# Shaping a nanobody against a helical Brucella protein

The starting design was a 119-residue nanobody (VHH) that lay across two helical stretches of a cytoplasmic protein from Brucella. All structures and changes in binding described here came from computation, not experiment.

Target sequence: MNTPSTIEHHTAEVVGHLVDVNDLVEAISSLSACIAADPGISRASQNAAASIVALCQRIDIALVKLCELEETRQ

Starting nanobody: QVQLQESGGGLVQAGGSLRLSCAASGSTSGIFLMGWYRQAPGKLRELVAAIFNNGRTIYADSVKGRFTISRDNAKNTVYLQMNSLKAEDTAVYYCNALDSGRGRLRFYWGQGTQVTVSS

Folding the sequences together gives this model.
């Protein structure tokens, strides 16, 4: 059981961290996309980098769900 | 695409008030959370206040009781009423919108507006 004040503090901290995590995920995705497009490395390396971009997209989905849960936190 | 336009910043005496506005335009139907962040020189960006689509608000402890966030849904605009301003409130204030449309998280940021509180 949480009080309204405790719930508000929790949500504010979580939202702040979600923004920070999103910044990191965007940076990782951008760097990995550049590597995936590099014709000078092996196809296996390109595919591994592309897989990282796809994982970042899955992380984005999870971040959206966490934001939605915080909206309705009781 | 979402564009955010901030206004209302400026120079104010300690104890004074300012009201910031942030108007959202473009594809705004997916916006789920809007708010204000601030960054002073040499410090990390921090959440000041935010308002969810369902009207729920959150505030940083340092501004609670002094700042009020509100929203005009007809104008897609959020406001930050800042009362009892202190020198530590001096920072660049950034509007932020979180869009969860199309199944992807996207954050949009305004250009920032300077708030300076003189003693």
């Amino acid at each position: 059981m949480n009080t309204p004040s405790t719930i508000e503090h929790h949500t504010a901290e979580v939202v702040g961290h979600l923004v920070d995590v999103n910044d990191l995920v965007e940076a990782i995705s951008s760097l990995s996309a550049c590597i995936a497009a590099d014709p000078g490395i092996s196809r296996a390396s390109q595919n591994a980098a592309a897989s990282i971009v796809a994982l970042c997209q899955r992380i984005d989905i999870a971040l959206v769900k966490l934001c939605e849960l915080e909206e309705t936190r009781q | 695409q979402v564009q955010l336009q901030e206004s209302g910043g400026g120079l104010v005496q300690a104890g004074g008030s300012l009201r910031l506005s942030c108007a959202a335009s473009g594809s705004t139907s997916g916006i789920f959370l809007m708010g204000w962040y601030r960054q002073a020189p040499g410090k990390l960006r921090e959440l000041v206040a935010a308002i969810f689509n369902n009207g729920r608000t959150i505030y940083a402890d340092s501004v609670k009781g002094r700042f009020t966030i509100s929203r005009d849904n007809a104008k897609n605009t959020v406001y930050l009423q800042m009362n009892s301003l202190k020198a530590e409130d001096t920072a660049v204030y950034y509007c932020n919108a979180l869009d969860s449309g199309r199944g992807r998280l996207r954050f949009y940021w305004g250009q920032g507006t300077q708030v300076t509180v003189s003693s």

Residues are numbered sequentially along each chain, not by an antibody scheme. The nanobody's CDR2 loop bridged the two stretches, touching target residues from Glu8 to Val15 as well as Glu70 and Glu71. CDR1 rested on the target's Cys67 and Glu68, while CDR3 reached its Val19, Asn22 and the region from Asp60 to Cys67. The framework added salt bridges from binder Arg45 to target Asp23 and from binder Lys64 to target Glu8.

Each design was made by editing the best nanobody so far, called the parent sequence, and was compared with it.

## CDR2 and CDR3 against the helices

The first design carried p.Ile58Tyr, at a CDR2 residue that packed against the target's Glu8, Thr11, Ala12 and Val15. Predicted affinity decreased, and the edit was dropped. No reliable binding pose emerged. Isoleucine probably fitted closely against this helix, leaving too little room for a long, rigid aromatic side chain.

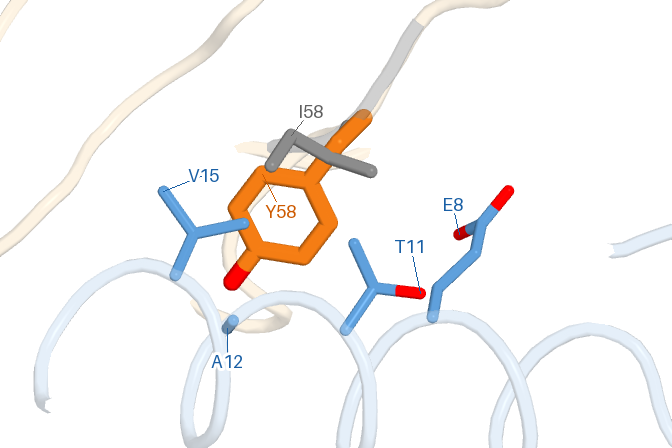
The p.Ile58Tyr edit beside target Glu8, Thr11, Ala12 and Val15, with the old side chain in gray, the new one in orange and target residues in blue. In every panel, a dashed line is a polar contact in that particular model; a bond that most other predictions lack is treated as absent in the text.

Next came p.Phe52Trp/p.Arg102Gly. Phe52 in CDR2 lay against the target's Thr11, Glu70 and Glu71, whereas Arg102 in CDR3 had no lasting contact. The pair lowered predicted affinity and was not kept. The complex could not be modelled with confidence, so neither the larger ring nor the more flexible loop could be singled out as the cause.

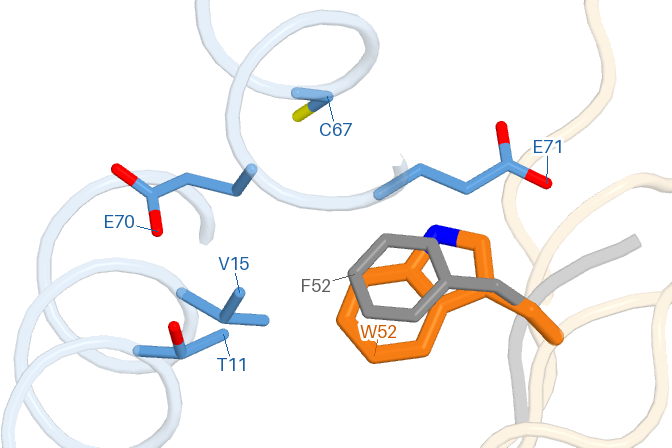
The p.Phe52Trp edit with target Thr11, Val15, Cys67, Glu70 and Glu71.

In p.Phe52Trp/p.Leu105His, the same CDR2 edit was paired with replacement of a CDR3 leucine that touched the target's Leu63 and Val64. Predicted affinity increased greatly, and this design became the parent sequence. Trp52 kept the phenylalanine's contacts, reached target Val15 and formed a hydrogen bond to the backbone of target Cys67. His105 settled against the target's Ile61, Val64 and Lys65. Tryptophan's broad ring and NH donor plausibly suited the space between the helices, although the gain belonged to the two edits together.

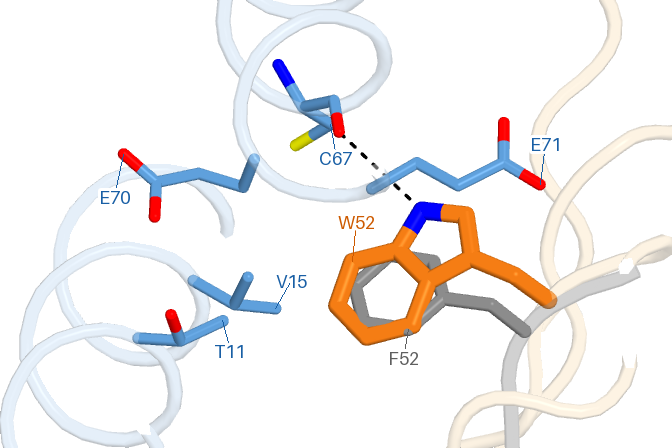
The p.Phe52Trp edit among target Thr11, Val15, Cys67, Glu70 and Glu71.

## The CDR3 contact patch

The design p.His105Val/p.Phe107His changed both that histidine and a phenylalanine packed against the target's Val19, Asn22, Leu63 and Val64. A large decrease in predicted affinity followed, and the parent sequence was retained. There was no dependable pose to inspect. Valine may have been too short, or histidine too polar for the largely hydrophobic patch under position 107.

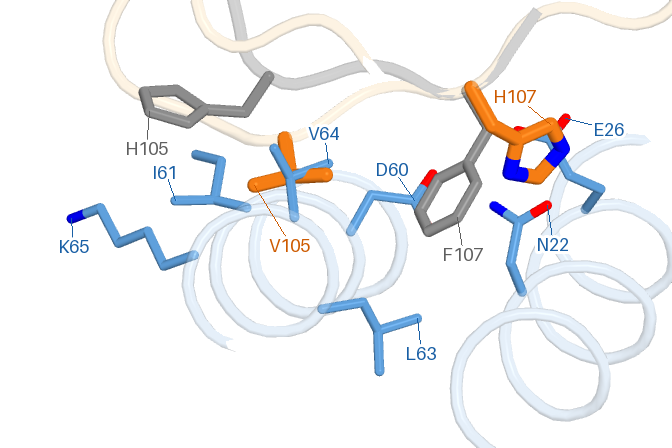
The p.His105Val/p.Phe107His variant laid onto the earlier pose, near target Asn22, Ile61, Leu63, Val64 and Lys65.

The same phenylalanine was then replaced alone, by p.Phe107Pro. Predicted affinity fell sharply, so Phe107 stayed. Proline touched the target's Asn22 and Asp23 but none of the hydrophobic residues the phenyl ring had covered. New contacts elsewhere, including a salt bridge from binder Arg106 to target Glu26, did not compensate. The likely cost was lost hydrophobic packing, perhaps compounded by proline's constraint on the backbone.

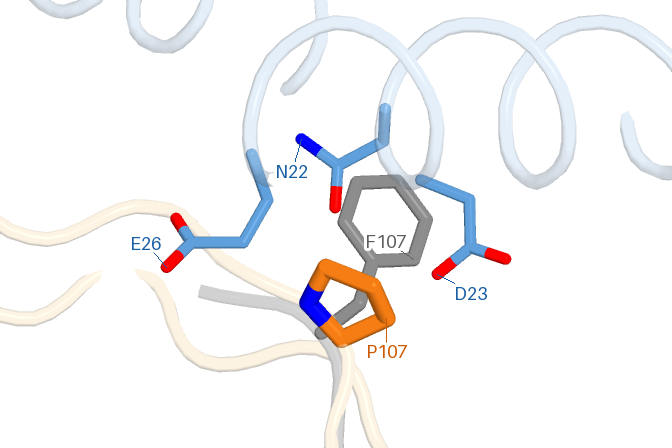
The p.Phe107Pro edit near target Asn22, Asp23 and Glu26, with the old binder laid onto the new pose.

## CDR2 at the target's C-terminal end

With p.Trp52Tyr, another aromatic residue replaced the tryptophan that spanned the target's Thr11, Val15, Glu70 and Glu71 and bonded to its Cys67 backbone. The result was a steep decrease in predicted affinity, and the edit was discarded. The pose became uncertain. Aromatic character alone seemed insufficient, since tyrosine offers less surface and holds its hydrogen-bond donor in a different place.

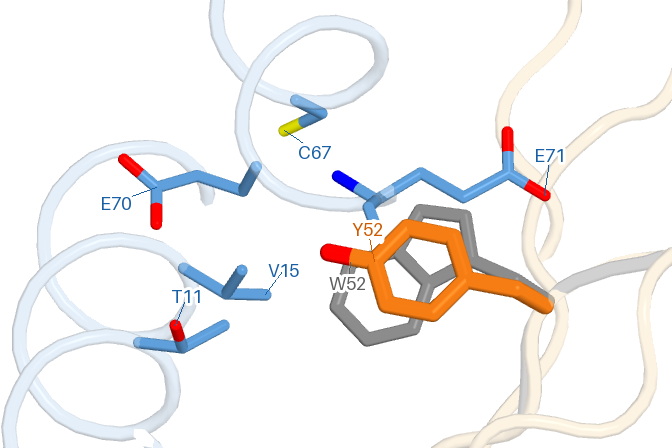
The p.Trp52Tyr variant laid onto the earlier pose, with target Thr11, Val15, Cys67, Glu70 and Glu71.

The edit p.Arg56Glu reversed the charge of a residue that hydrogen-bonded to the target's Thr11 and to the backbone of its Glu70 and Glu71. Predicted affinity decreased greatly, leaving the parent sequence in place. No convincing pose was found. Glutamate cannot donate hydrogen bonds as arginine does, and this acidic region probably repelled it.

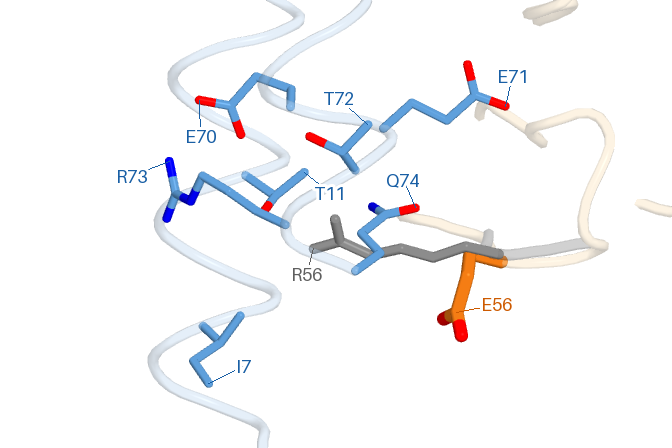
The p.Arg56Glu edit near target Thr11, Glu70, Glu71 and Arg73.

## Contacts across the three loops

In p.Phe32Ile/p.Phe107Asn, two rings were removed. Phe32 in CDR1 had rested on the target's Val64, Cys67 and Glu68, and Phe107 on the patch around its Val19 and Leu63. This design was set aside after a large drop in predicted affinity. Ile32 made no persistent contact, while Asn107 touched target Asn22 and hydrogen-bonded to Asp23 and the Val19 backbone. These and other new polar contacts apparently could not replace the lost aromatic packing.

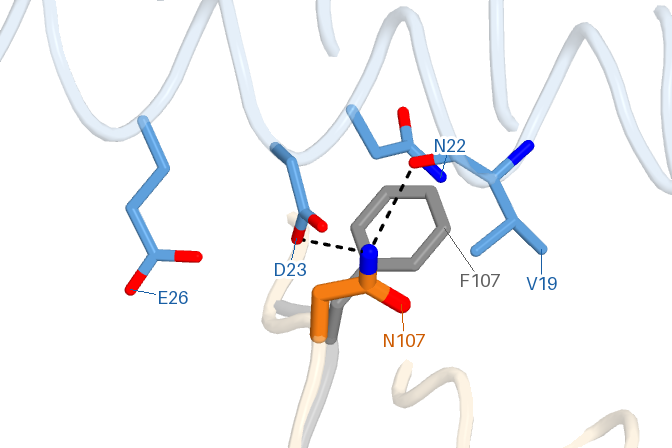
The p.Phe107Asn edit with target Val19, Asn22, Asp23 and Glu26, the old binder laid onto the new pose.

The next pair was p.Asn54Lys/p.Asp99Leu. Asn54 hydrogen-bonded to target Glu71 through both backbone and side chain, and Asp99 only grazed target Val64. Predicted affinity was essentially unchanged, and the parent sequence was kept. Lys54 lay against Glu71 without the hydrogen bonds, and Leu99 remained at the margin. Either those bonds mattered little or the changes offset each other.

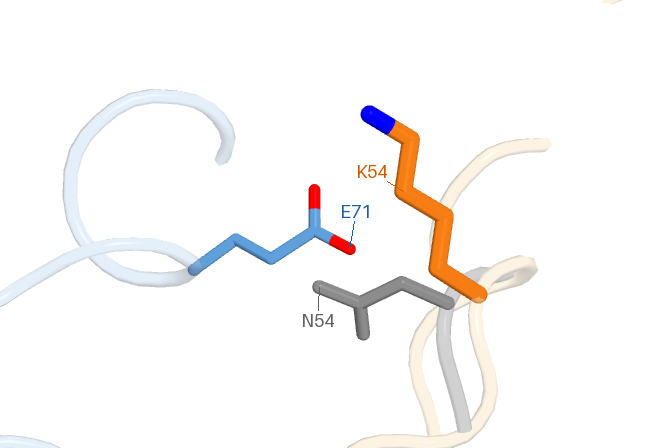
The p.Asn54Lys edit beside target Glu71.

The design p.Arg56Ser/p.Tyr59Asp altered the arginine that linked the target's Thr11, Glu70 and Glu71, along with a tyrosine whose backbone bonded to target Glu8. Predicted affinity dropped steeply, and neither edit was kept. The nanobody had no well-defined placement. Serine was probably too short to reproduce the arginine's bonds, and aspartate may have been repelled by Glu8.

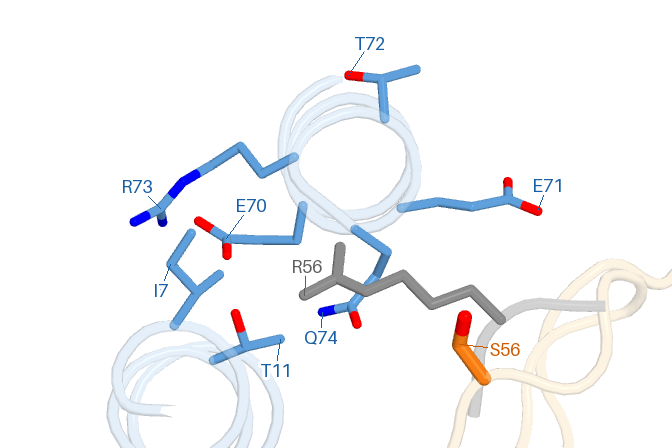
The p.Arg56Ser edit near target Thr11, Glu70, Glu71 and Arg73.

With p.Trp52Asn/p.Phe107Tyr, the tryptophan bridging the helices became a small amide, and the ring on the target's Val19 and Leu63 gained a hydroxyl. Predicted affinity decreased greatly, and the pair was rejected. No trustworthy pose remained. Losing the tryptophan's surface could have been enough, so the design revealed little about tyrosine at position 107.

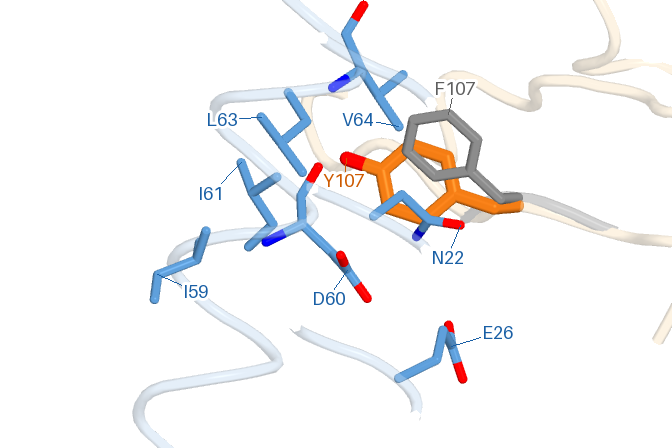
The p.Phe107Tyr edit laid onto the earlier pose, near target Asn22, Asp60, Leu63 and Val64.

The edits p.Phe32His/p.Asn54Arg replaced the CDR1 ring on the target's Val64, Cys67 and Glu68 and the asparagine bonded to its Glu71. Together they caused a large decrease in predicted affinity and were dropped. The pose was unresolved. Because lysine had been tolerated at position 54 in another pair, the more polar ring at 32 was a reasonable suspect, though arginine's bulk could also have interfered.

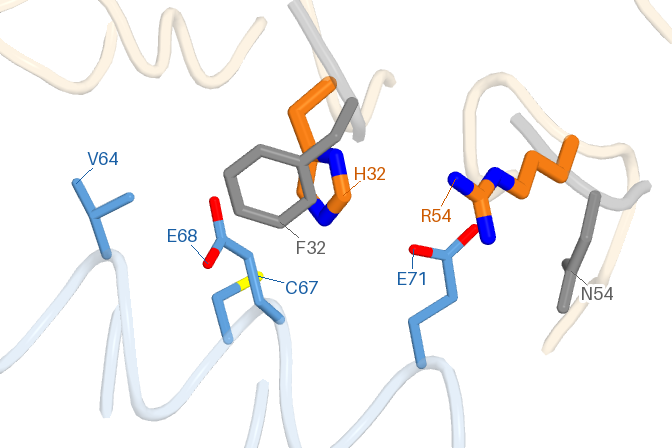
The p.Phe32His/p.Asn54Arg edits with target Val64, Cys67, Glu68 and Glu71.

In p.Leu33Asp/p.Arg56Lys, a leucine that just brushed target Cys67 became acidic, and the arginine bonded to the target's Thr11, Glu70 and Glu71 became lysine. Predicted affinity was much lower, so the parent sequence stood. Again the pose could not be established. Lysine preserved the charge but lacked arginine's spread of hydrogen-bond donors, and aspartate may have been costly so close to the interface.

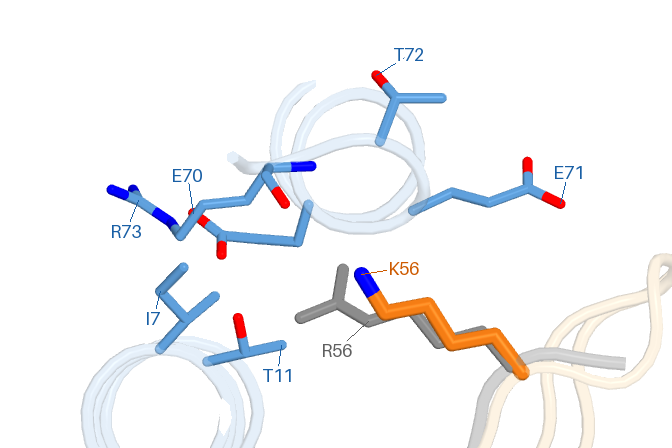
The p.Arg56Lys edit laid onto the earlier pose, near target Thr11, Glu70, Glu71 and Arg73.

## Loop positions in and around the interface

The edit p.Arg102Gly returned, this time alone, at the CDR3 position with no stable target contact. Predicted affinity increased, and the design became the parent sequence. Glycine made no lasting contact either, so contacts did not explain the gain; it may have eased the loop's turn. Both edits of the earlier p.Phe52Trp/p.Arg102Gly design were now present, this time with His105, suggesting that their effect depended on the rest of the loop.

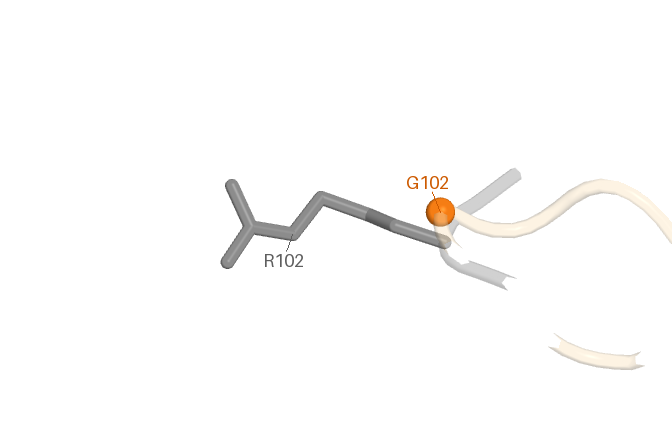
The p.Arg102Gly edit, with no target residue close enough to be drawn.

Then came p.Arg56Ile/p.Ser100Asp. Arg56 still bonded to the target's Thr11 and the backbone of its Glu70 and Glu71, and Ser100 hydrogen-bonded to target Glu68. The pair decreased predicted affinity greatly and was discarded. No credible pose was obtained. Isoleucine's side chain cannot form hydrogen bonds, and aspartate would have faced a like charge, so either could have been responsible.

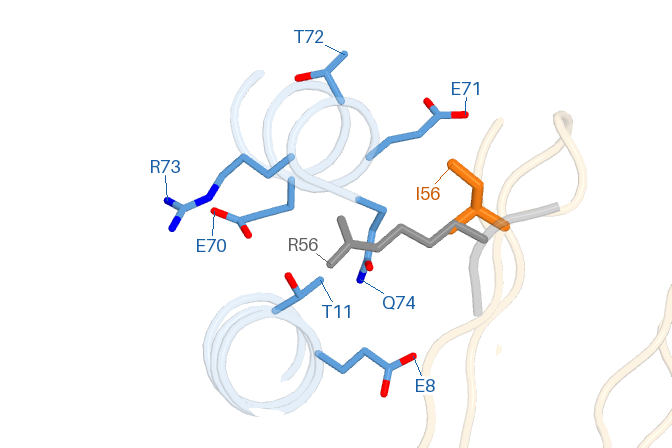
The p.Arg56Ile edit near target Glu8, Thr11, Glu70, Glu71 and Arg73.

The design p.Tyr59Arg/p.Asp99Pro changed the tyrosine whose backbone bonded to target Glu8 and the aspartate that skimmed target Val64. An increase in predicted affinity made it the new parent sequence. Arg59 preserved the backbone bond and added a salt bridge to Glu8, while Pro99 had no consistent contact. Elsewhere, binder Arg45 gained a salt bridge to target Asp20. Better charge matching was a plausible reason, though proline may also have stiffened CDR3.

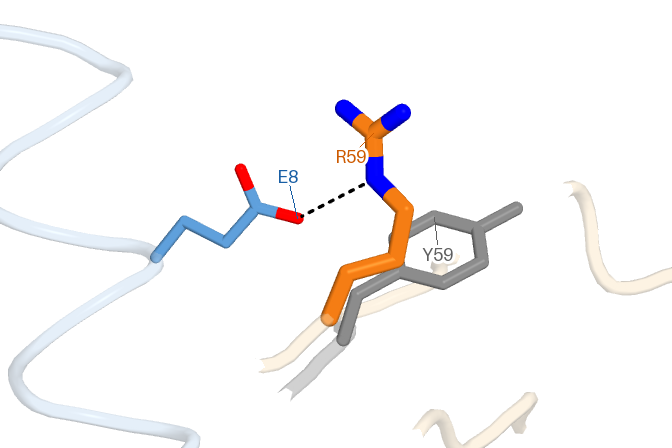
The p.Tyr59Arg edit beside target Glu8.

In p.Arg106Tyr/p.Phe107Ile, neighbouring residues were replaced. Arg106 formed a salt bridge with target Glu26, and Phe107 now packed on the target's Val19, Asn22 and Cys67, its backbone bonded to Asn22. Predicted affinity decreased, and the edits were not adopted. Tyr106 made only glancing contacts, while Ile107 kept its packing on Val19 and Asn22 but lost Cys67 and the backbone bond. Both the missing charge pair and the smaller hydrophobic surface may have contributed.

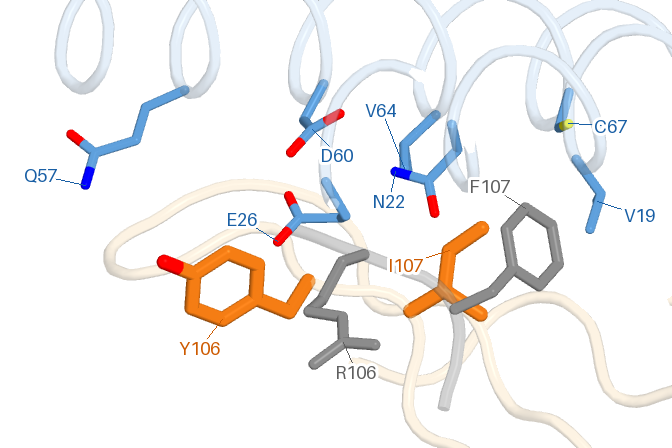
The p.Arg106Tyr/p.Phe107Ile edits with target Val19, Asn22, Glu26, Asp60 and Cys67.

## The resulting interface

The best design carried p.Phe52Trp/p.Tyr59Arg/p.Asp99Pro/p.Arg102Gly/p.Leu105His. Its predicted affinity was far higher than that of the starting nanobody, and its interface was modelled with confidence.

Final nanobody: QVQLQESGGGLVQAGGSLRLSCAASGSTSGIFLMGWYRQAPGKLRELVAAIWNNGRTIRADSVKGRFTISRDNAKNTVYLQMNSLKAEDTAVYYCNALPSGGGRHRFYWGQGTQVTVSS

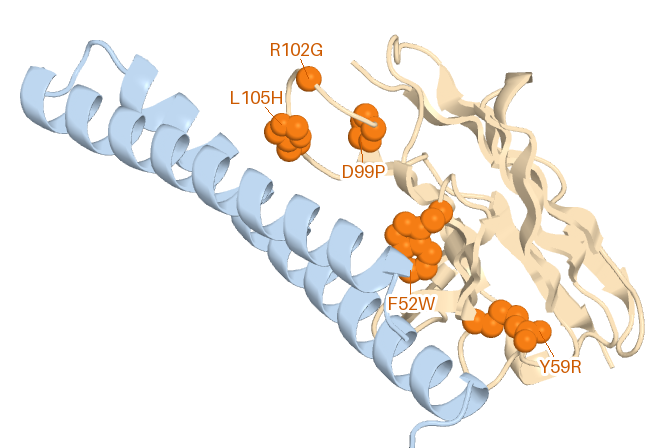
The final complex, with the target in pale blue, the binder in pale orange and side chains that differ from the start as orange spheres.

The predictions favored large hydrophobic side chains over the target's Val15, Val19 and Cys67. Binder position 52 did best with tryptophan, in the presence of His105, and position 107 with phenylalanine. Ile58 fared better than tyrosine against the target's N-terminal helix. Phe32 also appeared worth keeping, although it was only replaced in paired edits.

Around this core, the predictions favored positive charge facing the acidic surface: binder Arg59 and Lys64 at target Glu8, Arg45 at target Asp20 and Asp23, and Arg106 at target Glu26. Position 56 appeared to need arginine, which in the final model bonded to the backbone of the target's Glu71 and Arg73. Glycine at 102 and proline at 99 were accommodated without steady target contact. The changes to avoid, by these predictions, were shrinking the contacting aromatic residues, trading their packing for polar contacts, and placing acidic side chains near the target's glutamates.